# Side-chain replacements in a nanobody against WDR83

The target is WD repeat domain-containing protein 83 (wdr83) from Danio rerio.

Target sequence: MAFPQPRPQAPQLPQHLWRTVDCQQGAVRAVRFNADGNYLLTCGSDKSLKLWSVSRGTLLKTYSGHGYEVLDADGSYDNSQLCSCSSDKTVILWDVASGQVTRKLRGHAGKVNCVQFNEEATVMLSGSIDGTVRCWDTRSRRMEPIQILDESQDGISSLKVSEHELLTGSVDGRVRRYDLRMGQLQVDYIGSPITCVCFSRDGQCTLSSSLDSTVRLLDKSTGEMLGEYSGHVNKGYKLDCCLTDKDTHVLSCSEDGHVYYWDLVEGSLTLKLPVGKAVVQSLSFHPTEPRLLTSMEGRVQVWGAEPEDAAENES

Starting nanobody, numbered sequentially along the chain like the target: QVQLVETGGGLVQPGGSLRLSCTASGFTFHTYWMSWVRQAPGKGLEWLSGIATGGTFTYYADSVKGRFTISRDNAKNTLYLQMNSLQPDDTAVYFCARLPDTWHQKYGSFDYWGQGTQVTVSS

Structure prediction before any mutation:
């Protein structure tokens, strides 16, 4: 009599520390995977942007050119370009290989909190505490934005681009979704200053974090609130939130030194990951694997779903 | 040069009202969170209120909630504090202050303050 007992296949969550990187950039304001998840970007309060190999944990290149701390960055889909934004009120487009500044774009009246390429890397979008989103043509020699979005009543804290849509979060407590093809705008009122926004992986939902220590999941088309996640601390910092690679869990940074995981559907706390004793400022989830980046002070940590004793698997 | 100049202080009877103003220059006012703080004689600084860059959210210490109202006029580079139902323990020098980190309105350090304006509440 054969009784094979198939083990249930539960989602794997990144909870095992694989690597710690001391970036030597002062405070790391943002950490970001590149598009394929093989590299990571670190945005330093020392005014530097650095590119690292995720698997080896080694520094590949330093990008110097901002006049004040770097607040956000993004890599193009083909790994040829980077963009970054800073408290110096500028957006910089970099050539990855040479490390040279291709463009240094001015026009924002205050620090620039967020920046991202569109999917084709033909446009950079930047959001500033000045309340505007600015769209920049990456291939033009023109130093002026091709579009300025000024609907927000207060600063822009976060933005994300997916296909033809732009999602923004504002200090005015609103999440805005622009359909860039049709020129349409949907506004969802959250009621507390927004710190981070993102799309679900399936594109059907939006996620927002705000200074009332609450992360909210909304139906993209209707604006109906589908989930509400709390228990963490977000009262005074621009903290990141995200969804896992399979849209199974919601994550948030926290001022108490943890990353919180909630089950997307049930809304229950699944994991309270101890990162350290200081504010966890930024996180980034791998595009396709259960792998997490965290930043706390000057350190970046890489977390995996299995303990790091599988060197032959990671090589 | 960053400059913050407070006006509107003075002597008022208990239960009275005052409106303080703070005129800002030398920086892009509408891109900073601003606060009011006070210092009573022989005491440390007490944070009273904070306001977001566009004025869309306001925050208050429990000691003044319901009595004080913070506001701003970004076109005039001016911060206001409307103070109602004043009592003798509101006697202090009142300062407007700029936050260097726009996300730490309650927990952050201020990088610039005005010279202050004296408010005295006595019968």

Every structure and outcome here is a computed prediction, not a laboratory measurement.

## CDR1 and CDR2 around target D130 and D154

The first design makes the replacement T53->H in the binder's CDR2, and it is predicted to be a large loss for binding. T53 rests against target I129 and hydrogen-bonds to target D154. With histidine, the binder cannot be placed reliably, so there are no new contacts to read. The ring may be too bulky for this spot. The starting nanobody remains the parent sequence, the best so far and the basis for the next design.

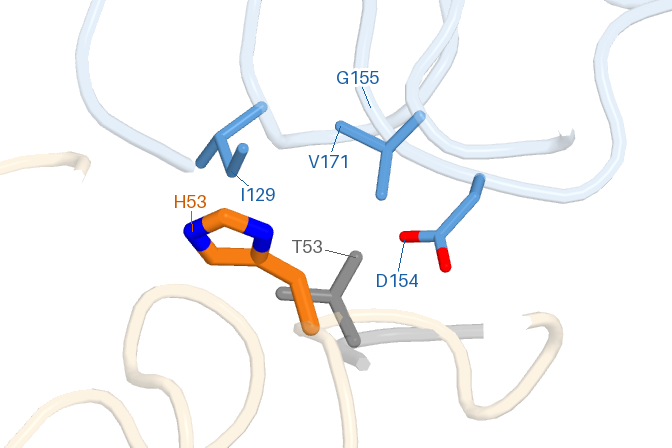
T53->H beside target I129, D154, G155 and V171, with the old side chain gray, the new one orange and target residues blue. In every panel, a dashed line is a polar contact in that particular model; the text goes by what most predictions agree on, which may be fewer bonds.

Applied to the same binder, T53->S is predicted to be beneficial for binding. Serine keeps the hydroxyl group and its hydrogen bond to target D154, but lacks threonine's methyl group. Packing against target I129 disappears, as does that of binder H30 on target D130 and binder W103 on target T195. These losses do not explain the improvement, though a smaller side chain may present its hydroxyl more comfortably. S53 is carried forward.

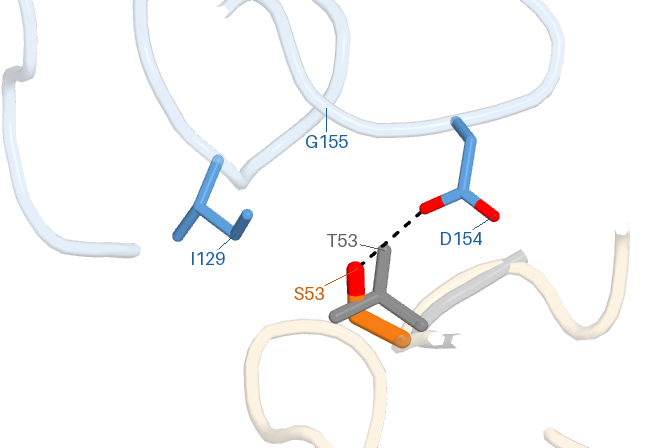
T53->S beside target I129, D154 and G155.

The variant combining H30->R in CDR1 with A52->S in CDR2 looks, as modelled, like a far better binder than the parent sequence. Position 30 only grazes target A109 and D130 with either side chain. Position 52 goes from brushing target D154 and V171 to hydrogen-bonding with D154, giving that carboxylate another donor. Meanwhile, binder W103 regains target T195, and binder F57 loses target V171, D172 and G173.

The new hydrogen bond is a tempting explanation, but arginine could also help through its attraction to the acidic surface nearby. Neither replacement is tested alone, so the credit belongs to the pair, and both join the parent sequence.

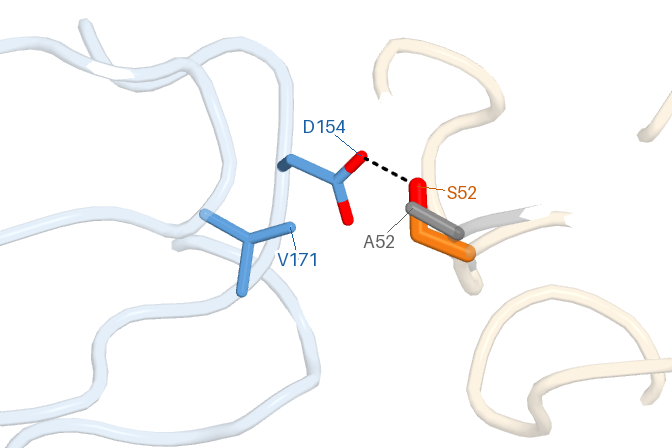
A52->S beside target D154 and V171.

Relative to the parent sequence, G54->Y is predicted to weaken the association greatly. Binder G54 hydrogen-bonds to target D154 through its backbone, whereas the tyrosine design has no dependable binding position. Glycine takes up little room and permits unusual backbone angles, so tyrosine may crowd the target or distort the CDR2 turn. G54 stays.

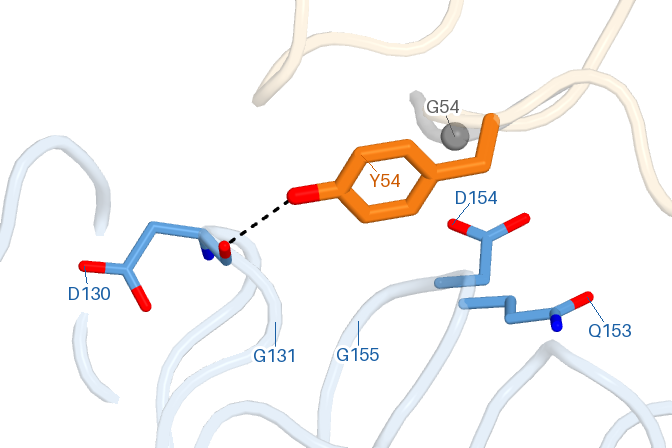
G54->Y beside target D130, G131, Q153, D154 and G155.

## CDR2 and CDR3 near target P193 and Y237

F57->E, in CDR2, is expected to leave the binder holding the target less tightly. The phenylalanine ring lies against target P193. With glutamate, the binder adopts a different pose, in which E57 touches target Y68, hydrogen-bonds to target S87 and sits near the like charge of target E69. A carboxylate is plausibly a poor substitute for a ring on a nonpolar proline surface. The replacement is dropped.

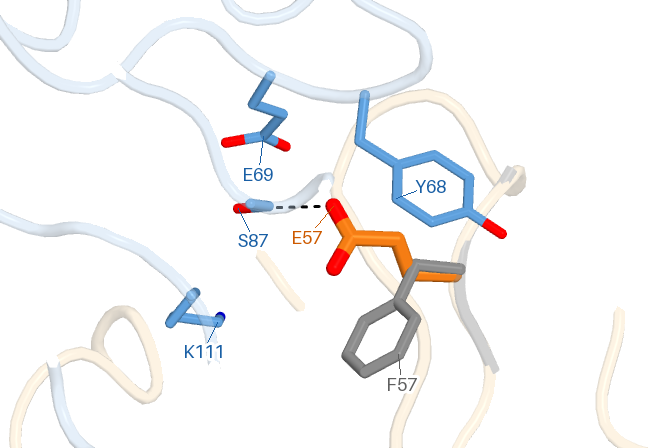
F57->E with target Y68, E69, S87 and K111, the old binder laid onto the new pose.

H104->I, in CDR3, is a predicted loss for binding. Histidine lies against target Y237, while isoleucine meets target K235 and G236 and forms a backbone hydrogen bond with G236. Binder R30 and T31 gain hydrogen bonds to the target backbone at D130 and A109, respectively. However, binder W103 leaves target V171, and binder D101 approaches the negative charge of target E69. Those costs may outweigh the added bonds, and H104 is retained.

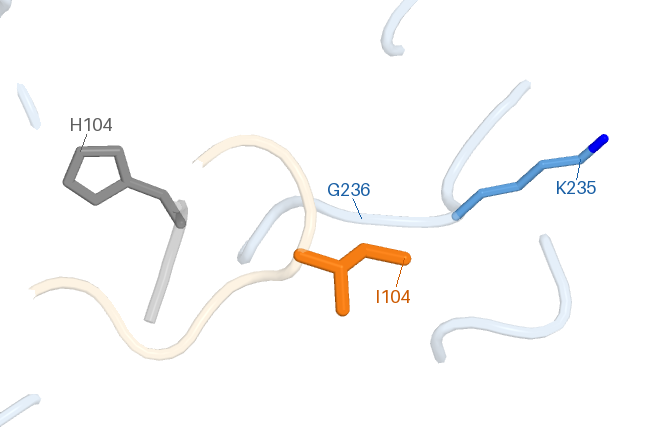
H104->I with target K235 and G236, the old binder laid onto the new pose.

Applied to the parent sequence, F57->Y is predicted to benefit binding. Tyrosine preserves the ring contact with target P193 and also reaches target L211. Read alongside the glutamate design, this suggests that the patch suits an aromatic ring and rewards a little extra reach. No hydrogen bond is seen for the added hydroxyl. Y57 is carried forward.

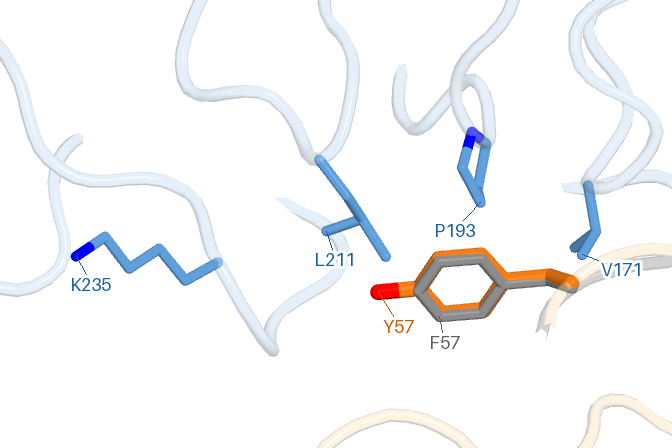
F57->Y beside target V171, P193, L211 and K235.

## CDR3 along target G236 to K238

The K106->A variant looks, in the prediction, like neither a better nor a worse binder than the parent sequence. Binder K106 has no persistent partner on the target. Alanine settles against target G236, and their backbones hydrogen-bond. Elsewhere, binder D101 gains a salt bridge with target R29, and the backbone of binder P100 bonds to target K111. Binder W103, though, trades target T195 and L211 for N113. The gains and losses appear to cancel, and alanine is not kept.

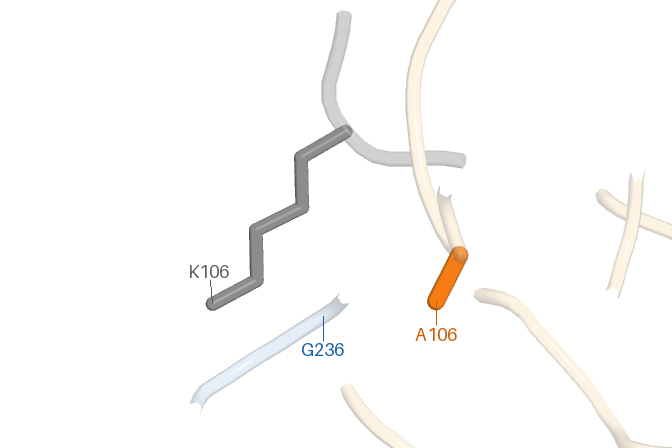
K106->A with target G236, the old binder laid onto the new pose.

Relative to the parent sequence, K106->L leaves the computed association about the same. Leucine makes the contacts with target G236 that alanine does, and extends to target L211. The backbones of binder D101 and T102 gain hydrogen bonds to target K111, but W103 again gives up target T195 and L211. The larger nonpolar side chain seems only to redistribute contacts within the loop, and the parent sequence is unchanged.

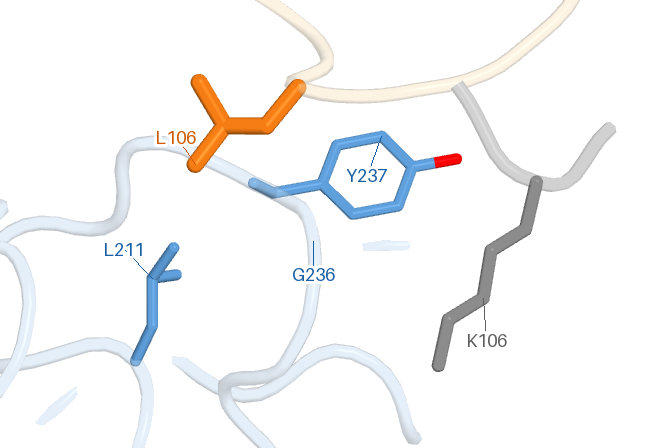
K106->L with target L211, G236 and Y237, the old binder laid onto the new pose.

W103->D is expected to leave the binder holding the target about as tightly as before. The tryptophan spreads across target S157, V171, T195, L211, Y237 and K238. Aspartate loses all of this and makes only a backbone hydrogen bond to target K111. Its neighbours may compensate, since binder T102 now touches target E69, and binder H104 packs against and hydrogen-bonds to target R29. A residue with many contacts is therefore not necessarily indispensable. With no gain, W103 stays.

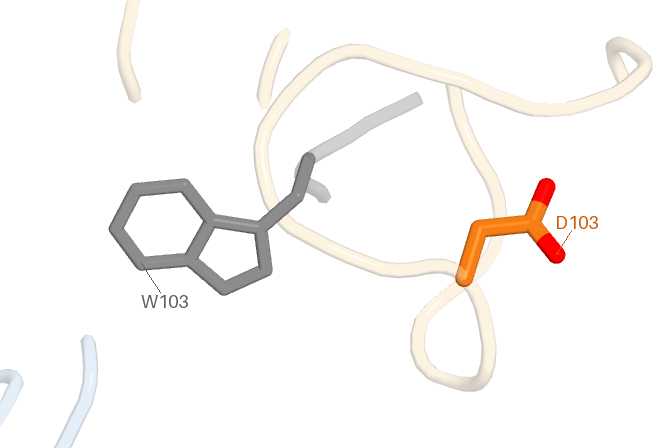
W103->D, with the old binder laid onto the new pose and no target residue close enough to draw.

K106->P is a predicted gain for binding. Where lysine has no lasting contact, proline lies against target G236 and Y237. Binder D101 gains the salt bridge with target R29, and the backbone of W103 gains hydrogen bonds to target Q281 and the backbone of target K238. Unlike alanine and leucine, proline costs W103 none of its packing. Its ring restricts the backbone, which may hold CDR3 in a shape that fits this surface. P106 joins the parent sequence.

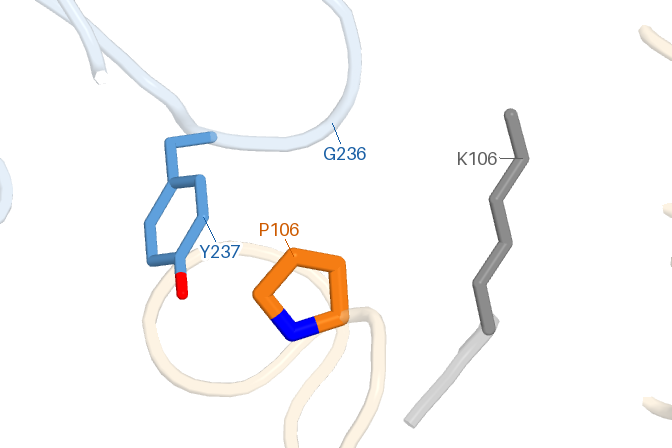
K106->P with target G236 and Y237, the old binder laid onto the new pose.

## The loops around target I129 and their flanking contacts

Applied together, T31->F in CDR1 and Y57->V in CDR2 are predicted to be highly detrimental to binding. F31 keeps threonine's contacts with target A109, G110 and D130 and adds I129. V57 still touches target P193, now joined by binder W33, but no longer reaches target L211. In addition, binder S53 loses a contact with target I129 that it has regained in the parent sequence, and the backbones of binder G55 and T56 lose their hydrogen bonds to target D154.

Extra bulk at position 31, the missing ring at 57, or both could unsettle CDR2. This design cannot separate them, and neither replacement is kept.

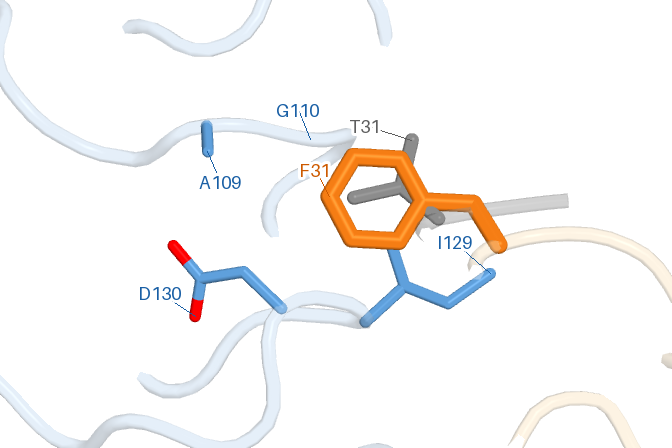
T31->F beside target A109, G110, I129 and D130.

The G54->H variant looks, as modelled, like a slightly worse binder than the parent sequence. Histidine retains glycine's backbone bond to target D154, adds hydrogen bonds to D154 and the backbone of target D130, and lies against both residues and target Q153. Binder S53 also gains a bond to the backbone of target I129. In exchange, backbone bonds from binder G55 to target D154 and from binder W103 to target Q281 disappear. A ring can thus be accommodated here, perhaps with some strain. Tyrosine's much larger penalty may reflect its greater size or its different parent sequence. G54 stays.

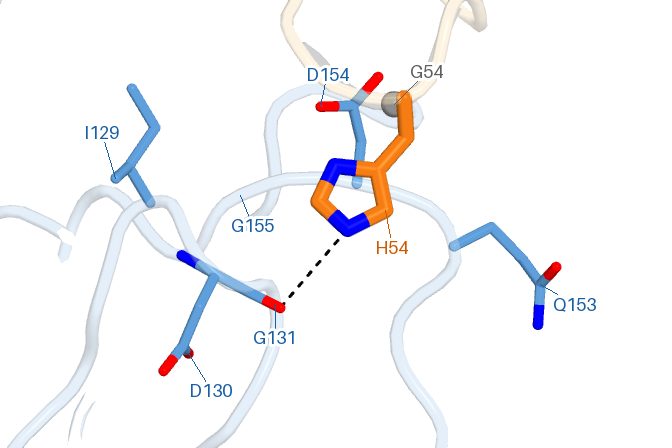
G54->H beside target I129, D130, G131, Q153, D154 and G155.

Relative to the parent sequence, S53->H in CDR2 with Y107->Q in CDR3 greatly weakens the predicted association. H53 keeps serine's contacts with target I129 and D154 and adds hydrogen bonds to the target backbone at I129 and G155. Yet binder T31 loses its packing on target A109, G110 and D130. And whereas Y107 rests on target Y237, Q107 merely skims target K235. Crowding by histidine would agree with the earlier T53->H design, but the lost aromatic contact may matter too. Both replacements are dropped.

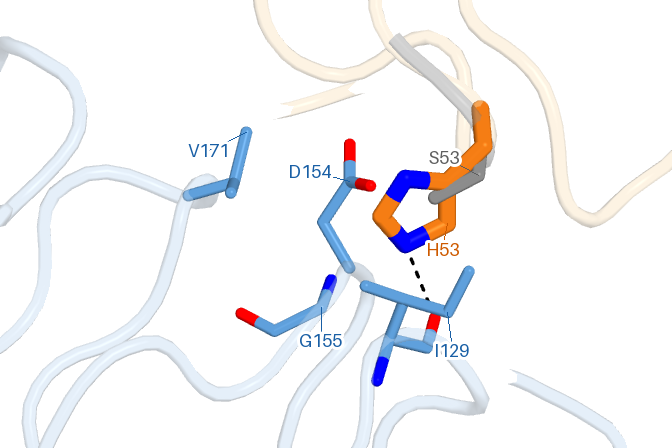
S53->H beside target I129, D154, G155 and V171.

## The whole interface

The best design overall carries H30->R, A52->S, T53->S, F57->Y and K106->P. It is predicted to bind far better than the starting nanobody, and its interface is modelled with confidence.

Final sequence: QVQLVETGGGLVQPGGSLRLSCTASGFTFRTYWMSWVRQAPGKGLEWLSGISSGGTYTYYADSVKGRFTISRDNAKNTLYLQMNSLQPDDTAVYFCARLPDTWHQPYGSFDYWGQGTQVTVSS

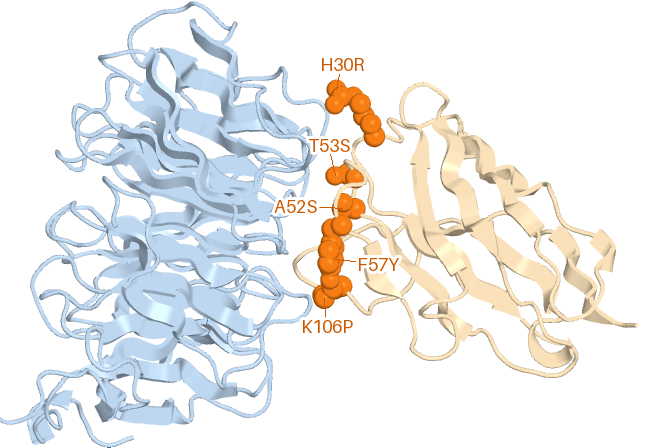
The whole final complex, with the target pale blue, the binder pale orange and side chains that differ from the start as orange spheres.

The predictions favor a compact CDR2 that surrounds target D154 with hydrogen bonds, from the hydroxyls of binder S52, S53 and T56 and the backbone of G54 through T56. They prefer an aromatic side chain at binder position 57, especially tyrosine spanning target P193 and L211. In CDR3, they favor proline at 106 against target G236 and Y237, accompanied by binder Y107 on target Y237 and a salt bridge from binder D101 to target R29. Binder W103 covers a broad surface, although aspartate does about as well there before P106 is introduced.

The changes to avoid, on these predictions, are bulky rings at binder positions 53 and 54, glutamate at 57 and isoleucine at 104. F31, V57 and Q107 are suspect, but appear only in pairs. Across these designs, added contacts alone do not ensure better predicted binding, so judge each replacement also by what its neighbours lose.